The surface covered by the nanobody (VHH) was a mostly helical face of a MADF domain-containing protein from Acanthoscelides obtectus, where acidic side chains lay among hydrophobic ones.

Target sequence, possibly a single domain of the protein: MSTENLIELVEMHPSIWNKSCEQYKDRYEKEKAWIEIARRIFQDWDTLGKKERNKKLDALKKKWKNINDSLRKYLDTRSGDAAKKRNMYTLRP

Starting nanobody: QVQLQESGGGLVQAGGSLRLSCAVSGIIFSSATMYWYRQAPGKQRELVAIITTSGRTNYADSAKGRFTISRDNTKNTVYLQMDNLKPEDTAVYYCNAFRLLRSYWGQGTQVTVSS

Modelled complex:
Amino acid sequence: MSTENLIELVEMHPSIWNKSCEQYKDRYEKEKAWIEIARRIFQDWDTLGKKERNKKLDALKKKWKNINDSLRKYLDTRSGDAAKKRNMYTLRP
Amino acid sequence: QVQLQESGGGLVQAGGSLRLSCAVSGIIFSSATMYWYRQAPGKQRELVAIITTSGRTNYADSAKGRFTISRDNTKNTVYLQMDNLKPEDTAVYYCNAFRLLRSYWGQGTQVTVSS
Repeated sequence: MSTENLIELVEMHPSIWNKSCEQYKDRYEKEKAWIEIARRIFQDWDTLGKKERNKKLDALKKKWKNINDSLRKYLDTRSGDAAKKRNMYTLRP
Repeated sequence: QVQLQESGGGLVQAGGSLRLSCAVSGIIFSSATMYWYRQAPGKQRELVAIITTSGRTNYADSAKGRFTISRDNTKNTVYLQMDNLKPEDTAVYYCNAFRLLRSYWGQGTQVTVSS
């Protein structure tokens, strides 16, 4: 599962990231969003038991947190350059 | 400087149509997922529509079948076509861009639907 694929899926679910939307404050809406993402990524999702589903959800959330932390750290070292955003999958010289 | 400028709002009779536009500058538009939100008086801002960089769309239940989001990457512009408007669609409509974990907002355009 690629980093770019996970990012695109999260972009489709603003409840996970957009503090300005109503759904962001709803933990149930956030969990629904993560389940939909997991169903798209794991082809065998519907055959998994509850414990195994929870492990996969936790792994996706951790991966998203790591991506988020890494990109925020990268953007912070480039502070003030909001108008000329770099491709977040590659750094430009 | 990143700028999002909405236009096309106004007063319209119930059952009528409006087309909102949002012109974007200061970011690579083709790499941003674009959103329309709205906020009615006394209510929280709510999502209306999404269009991704690949052109994939999604809609809030209140908008399905009546509203259409589209984008023109040659004009750096996202649109919201609103048909069969109802008084409950009255709100300030905001354009929103998300790129590189940063979110950018326009100032909003007022849509008022009279009965």

Residues were numbered sequentially along each chain, without an antibody numbering scheme. The target's helices contributed the glutamates E8, E11, E22 and E36 and the nonpolar I7, V10, M12, P14, W17, W64 and L71, while H13, N18 and Y89 lay in loops. All structures, and every verdict on whether binding rose, fell or held, came from computation rather than measurement. Each step altered the current lead and was compared with it. The starting design could not be placed on the target with confidence, so its contacts were unknown.

Step 1 made R99→N in CDR3, exchanging a long cation for a short, neutral amide. Predicted binding was essentially unchanged. The pose remained uncertain, and the starting design stayed the current lead.

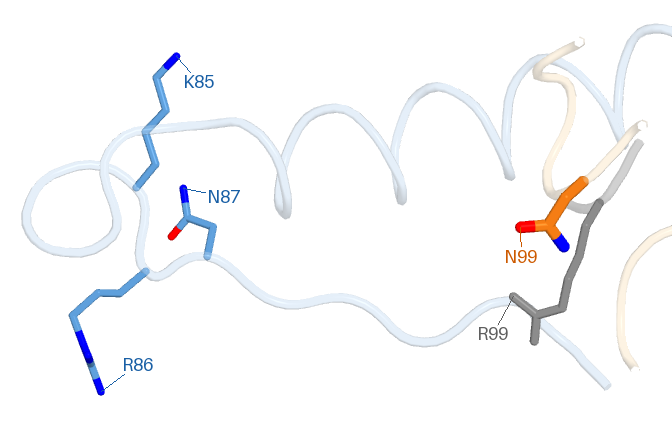
R99→N near target K85, R86 and N87, with the old side chain gray, the new one orange and target residues blue. Here and below, any dashes link polar atoms that lie close in one sampled model; a bond that most other predictions lack is treated as absent in the text.

Step 2, S54→G + R56→G, removed a hydroxyl and a positive charge from CDR2. Predicted affinity fell, and the pair was dropped. No reliable pose was available to explain this, although glycines generally loosen a loop as well as leaving it with fewer groups to bind with.

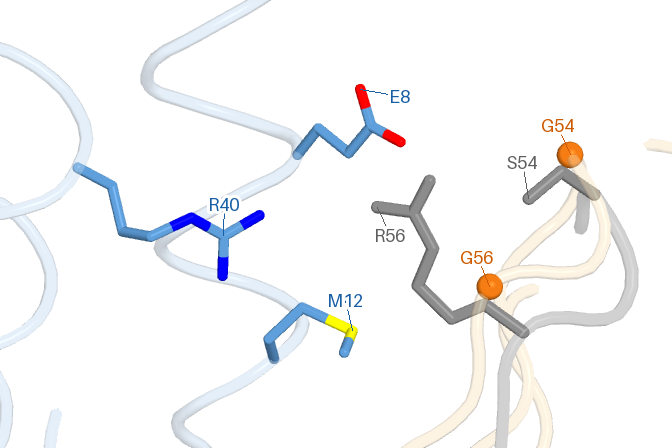
S54→G + R56→G, shown with target E8, M12 and R40.

In step 3, Y35→W + T52→F enlarged one side chain in CDR1 and another in CDR2. The result was a predicted loss. Added bulk may have been hard to accommodate, but the placement was unresolved and neither substitution could be singled out.

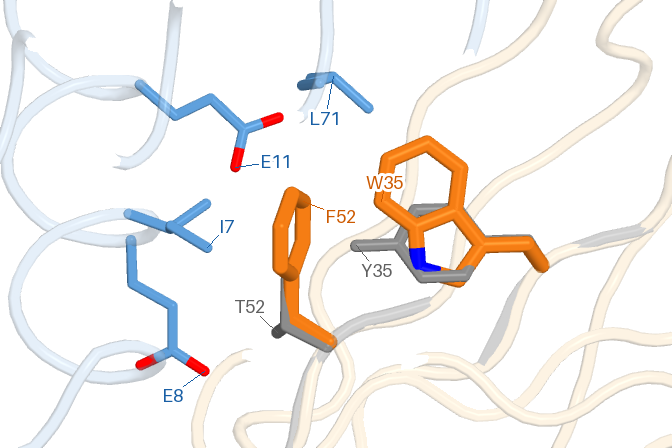
Y35→W + T52→F with target I7, E8, E11 and L71, the old binder laid onto the new pose.

Step 4 tested F98→N + R102→Y, which took an aromatic ring from one CDR3 position and put one at another in place of a charge. Predicted affinity held about level, still without a dependable pose, and the pair was not kept.

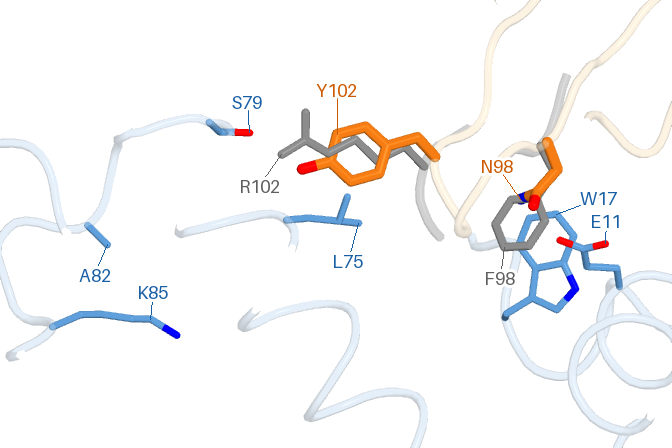
F98→N + R102→Y beside target E11, W17, L75, S79, A82 and K85.

With R99→V + L100→F, step 5 made CDR3 more hydrophobic. This made no clear difference to predicted binding. The extra nonpolar surface did not settle the binder on the target, and the current lead stood.

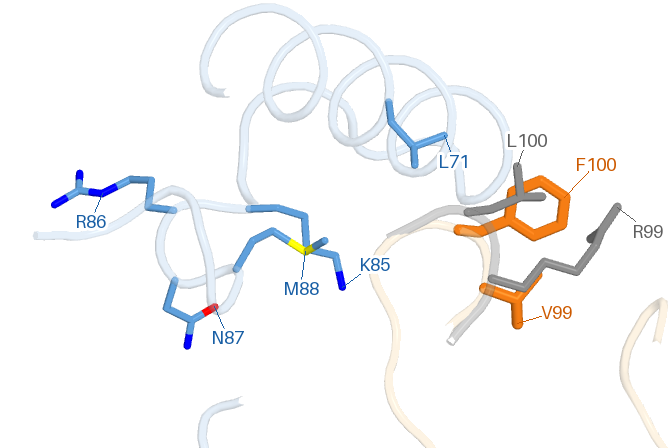
R99→V + L100→F with target L71, K85, R86, N87 and M88.

Step 6 added two positive charges to CDR1 through G26→R + I27→R. Predicted binding stayed much the same, and the pair was set aside. The pose was still uncertain, suggesting that charge at these positions was not enough to engage the target's glutamates.

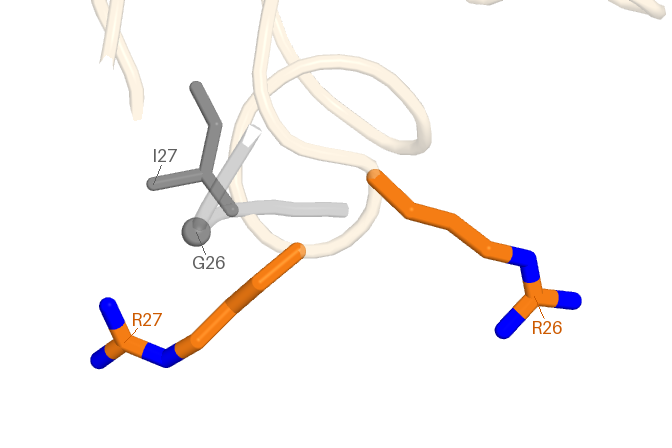
G26→R + I27→R, with the old binder laid onto the new pose and no target residue close enough to draw.

Step 7, Y35→T, replaced the CDR1 tyrosine with a small, branched side chain that kept a hydroxyl. Predicted binding was weaker. No contacts could be assigned, but this single substitution suggested that the six-membered ring offered something a hydroxyl alone did not.

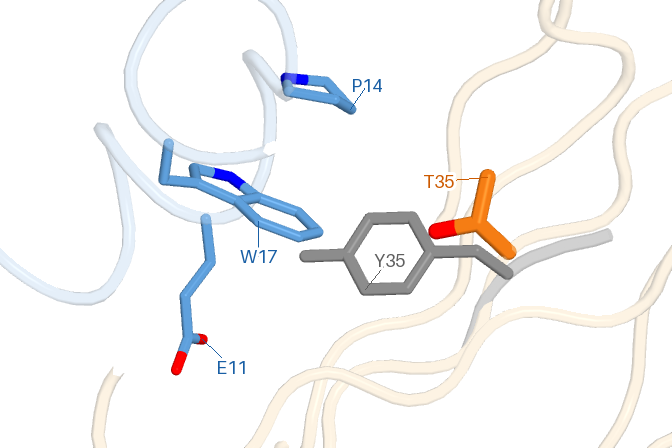
Y35→T next to target E11, P14 and W17.

In step 8, Y104→P placed a proline at the end of CDR3. Predicted affinity declined, and the tyrosine was retained. Proline restricts the backbone and lacks an amide hydrogen, so it may have disturbed the base of the loop, though there was no trustworthy pose to support this.

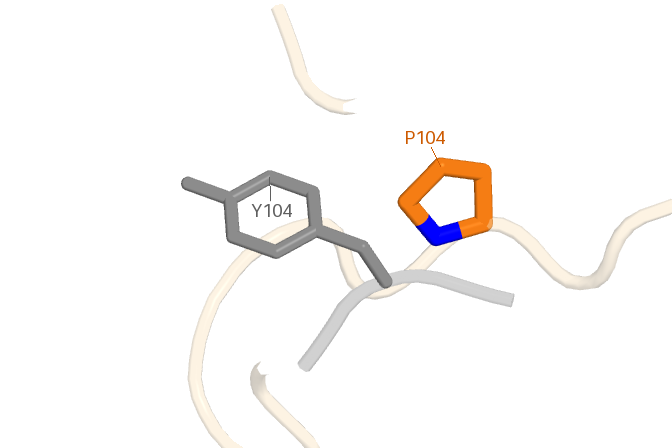
Y104→P, with the old binder laid onto the new pose and no target residue near enough to show.

Step 9 made R99→K, preserving the charge in a different group. There was neither a clear predicted gain nor a loss, and the binder remained unplaced. Asparagine, lysine and, as part of a pair, valine had all been tolerated here, so the position seemed to matter little in the starting design.

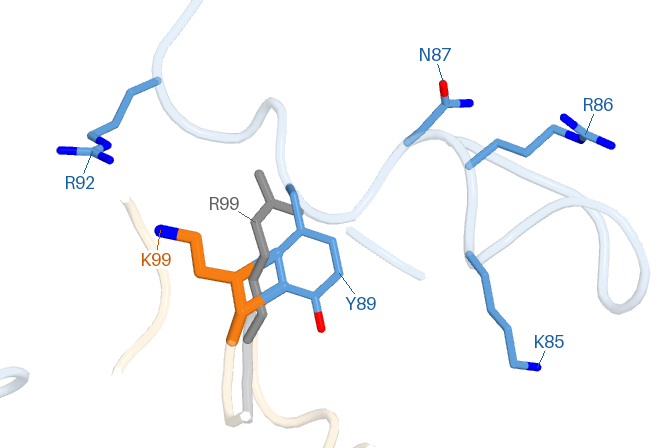
R99→K with target K85, R86, N87, Y89 and R92.

Step 10, F98→K + R102→L, moved a positive charge earlier in CDR3 and left a leucine in its place. Predicted binding weakened, and the pair was discarded. With the pose unresolved, contacts offered no explanation.

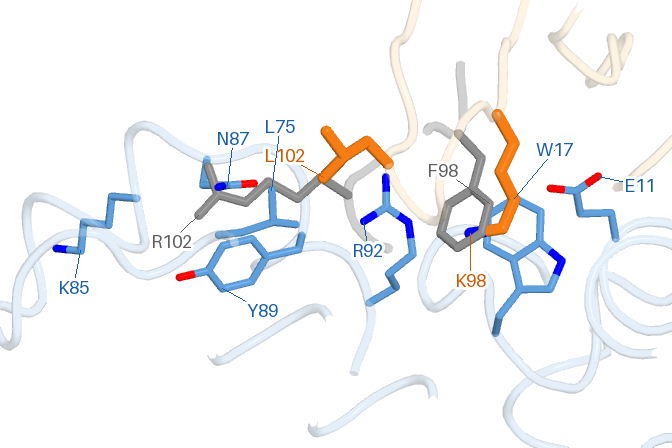
F98→K + R102→L among target E11, W17, L75, K85, N87, Y89 and R92.

Step 11 shrank two hydrophobic CDR3 side chains with F98→V + L100→A. Predicted affinity was largely unaffected. Neither large side chain appeared essential to this poorly placed binder, and the starting design remained the current lead.

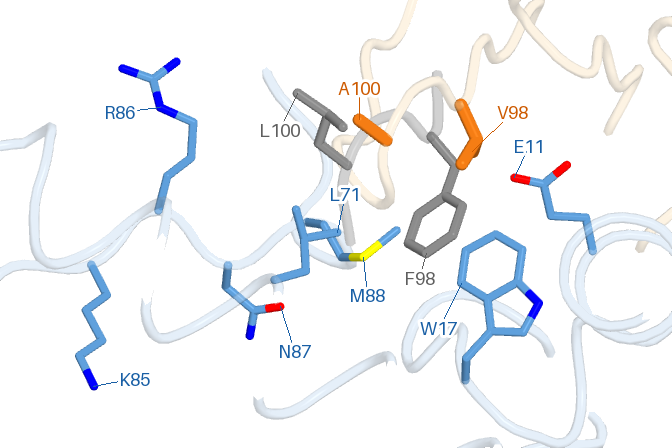
F98→V + L100→A with target E11, W17, L71, K85, R86, N87 and M88.

In step 12, S103→Q lengthened a small polar residue of CDR3 whose contacts were unknown. Predicted affinity rose, and this variant became the current lead. The binder now had a credible pose, in which Q103 lay against target W17 and formed a hydrogen bond with target N18. Glutamine probably supplied reach that serine lacked, with methylene groups to meet the tryptophan and a terminal amide to pair with the asparagine.

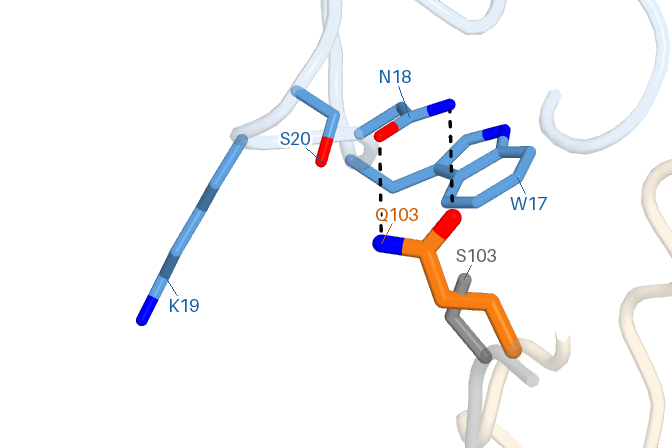
S103→Q alongside target W17, N18, K19 and S20.

Step 13 made T53→R in CDR2, where the threonine had no consistent contact with the target. Predicted binding was stronger, and the substitution was carried forward. R53 formed a salt bridge with target E11, although binder I50 lost its contact with target P14. A long cation had apparently turned an idle position into a partner for an acidic side chain.

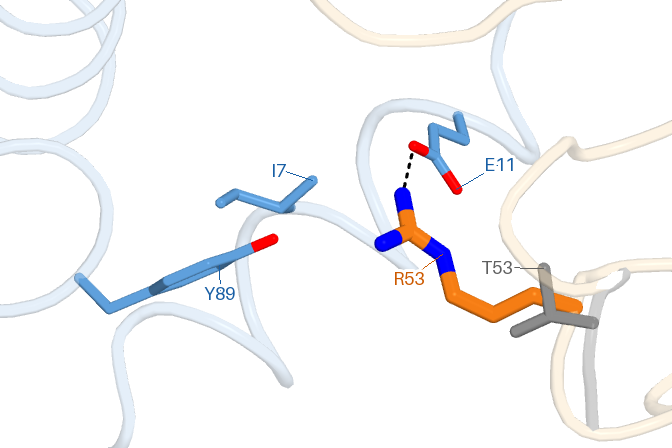
T53→R with target I7, E11 and Y89.

Step 14 tested T52→S at a CDR2 residue that hydrogen-bonded to target E8 and rested against both E8 and M12. Predicted affinity hardly moved, so the current lead kept its threonine. Serine made the same contacts, and binder I50 regained target P14. The shared hydroxyl therefore seemed to matter more than the methyl group.

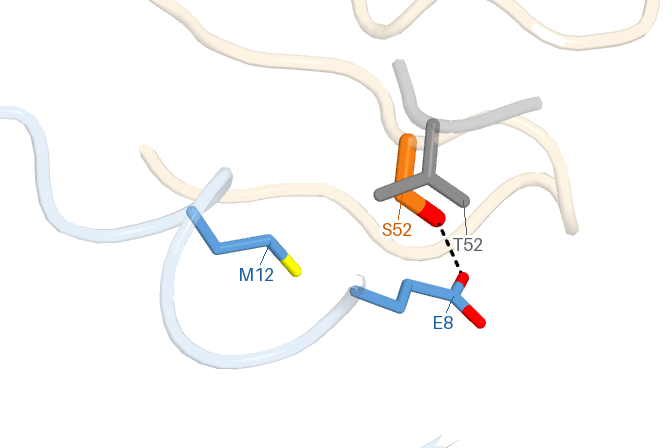
T52→S beside target E8 and M12.

Step 15 combined N58→K + F98→V. In CDR2, N58 had only grazed target M12, while in CDR3, F98 had lain against target E11 and W17. The pair brought a predicted gain and entered the current lead. K58 ran along target M12 and hydrogen-bonded to its backbone and to target H13, and V98 kept the phenylalanine's contacts while adding target M88. Elsewhere, binder Y37 and I50 gained contacts with target C21 and P14, respectively, and binder Q103 drew away from target W17. The lysine's reach was a plausible cause, but neither substitution was tested alone.

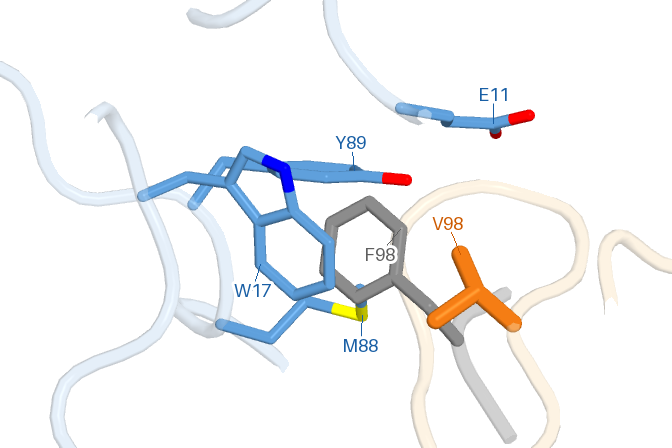
The F98→V substitution with target E11, W17, M88 and Y89.

Step 16 made V98→R + R102→L in CDR3. The valine had contacted target E11, W17 and M88, and the arginine had merely brushed target L75, S79 and M88. Predicted affinity dropped, and the pair was rejected. Yet R98 formed a salt bridge with target E11 and lay against target W17 and Y89, L102 met target L75, and binder Q103 returned to W17. These contacts did not explain the result. As in step 10, a cation at position 98 had come with leucine at 102, so the cost could have been either a partly buried charge or the removal of R102.

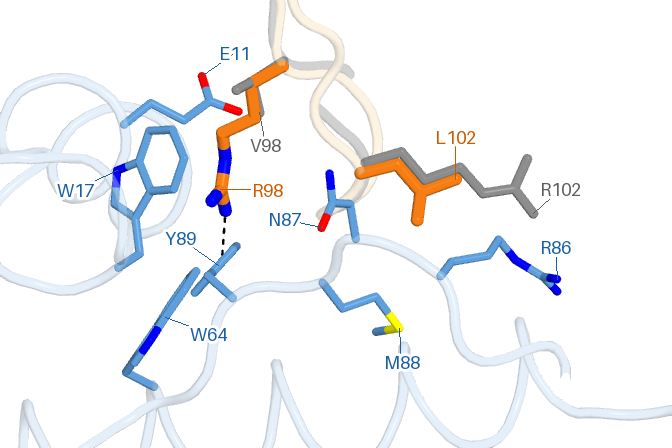
V98→R + R102→L with target E11, W17, W64, R86, N87, M88 and Y89.

Step 17 introduced Y35→F + L101→F. In CDR1, Y35 had hydrogen-bonded to the backbone of target E11 and contacted E11, P14 and W17; in CDR3, L101 had rested on target L71 and Y89. Predicted binding strengthened, making this the current lead. The pose shifted, leaving F35 against target P14 alone and F101 among target I7, V10, E11, W17, W64 and L71. Binder R56 gained a hydrogen bond to target N5 and contact with target L9, and binder K58 gained a salt bridge with target E36. Binder Y37 lost target N18 and C21, and binder Q44 no longer packed against target E22. The fit of a flat ring into a largely hydrophobic pocket was a likely contributor, but it could not be separated from the removal of the tyrosine hydroxyl.

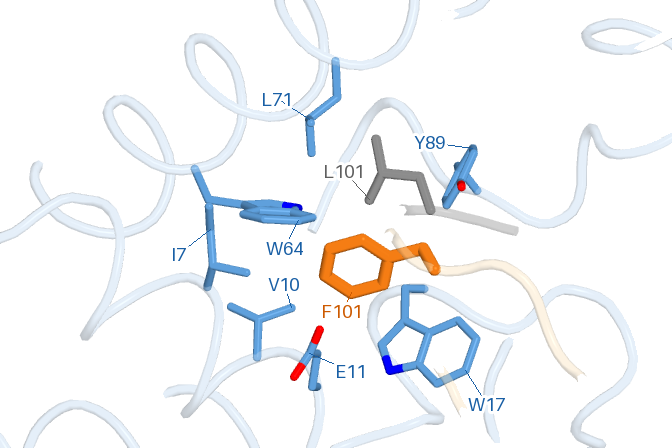
The L101→F substitution among target I7, V10, E11, W17, W64, L71 and Y89.

In step 18, F35→K + F101→W replaced the ring on target P14 and the ring in the pocket lined by target W17, W64 and L71. The predicted loss was large, and both phenylalanines were retained. The variant could no longer be placed reliably. Lysine may have been a poor partner for the nonpolar proline, tryptophan may have been too big for the pocket, or both.

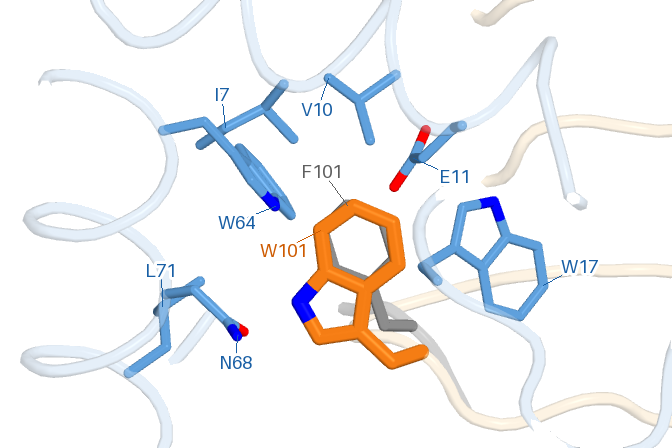
The F101→W substitution with target I7, V10, E11, W17, W64, N68 and L71.

Step 19 made R53→H + K58→V in CDR2. By then R53 formed its salt bridge with target E8, while K58 hydrogen-bonded to target H13 and paired with target E36. Predicted affinity fell, and the current lead was unchanged. H53 still touched and hydrogen-bonded to E8, but V58 made only glancing contact with target M12 and R40. Losing both salt bridges and the hydrogen bond to H13 probably accounted for the decline.

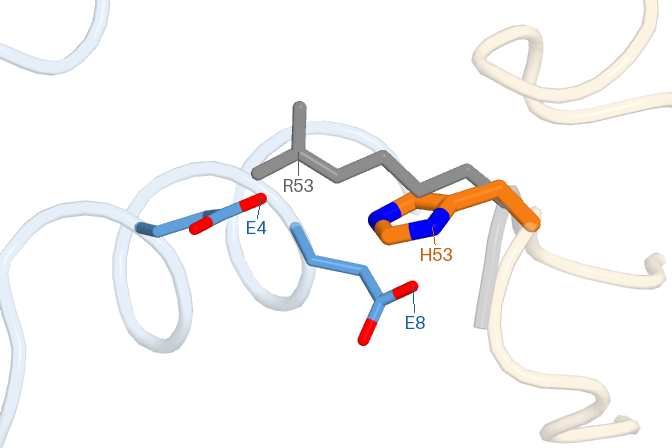
The R53→H substitution near target E4 and E8.

The best design overall was that of step 17, carrying Y35→F + T53→R + N58→K + F98→V + L101→F + S103→Q. Its predicted binding was far stronger than that of the start, although the modelled interface was only moderately confident.

Final nanobody: QVQLQESGGGLVQAGGSLRLSCAVSGIIFSSATMFWYRQAPGKQRELVAIITRSGRTKYADSAKGRFTISRDNTKNTVYLQMDNLKPEDTAVYYCNAVRLFRQYWGQGTQVTVSS

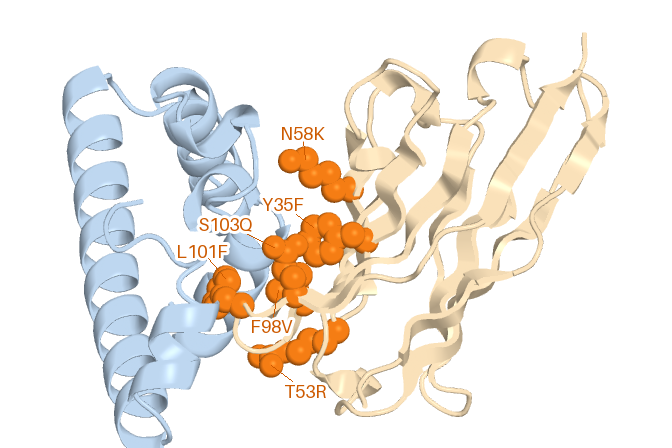
The whole final complex, with the target pale blue, the binder pale orange and the side chains that differ from the start as orange spheres.

The predictions favored a binder that met the target's hydrophobic patch with CDR3 and its acidic helix with CDR2. In CDR3, that meant phenylalanine at 101 in the pocket around target W17, W64 and L71, a nonpolar residue such as valine at 98 against W17, and glutamine at 103 reaching W17 and N18. In CDR2, it meant small hydroxyl side chains at 52 and 54 and arginines at 53 and 56, all engaging target E8, with I50 on target M12 and lysine at 58 reaching target H13 and E36. A six-membered ring at 35 covered target P14, while binder T33 and framework Q44 hydrogen-bonded to target E11 and E22, respectively.

The predictions disfavored threonine at 35 and proline at 104, each tested alone. They also disfavored, as pairs, stripping CDR2 of its cationic and hydroxyl side chains, enlarging 35 and 52, placing a cation at 98 with leucine at 102, and above all combining lysine at 35 with tryptophan at 101. Positive charge was favored where it could reach a glutamate from CDR2, not wherever it could be added.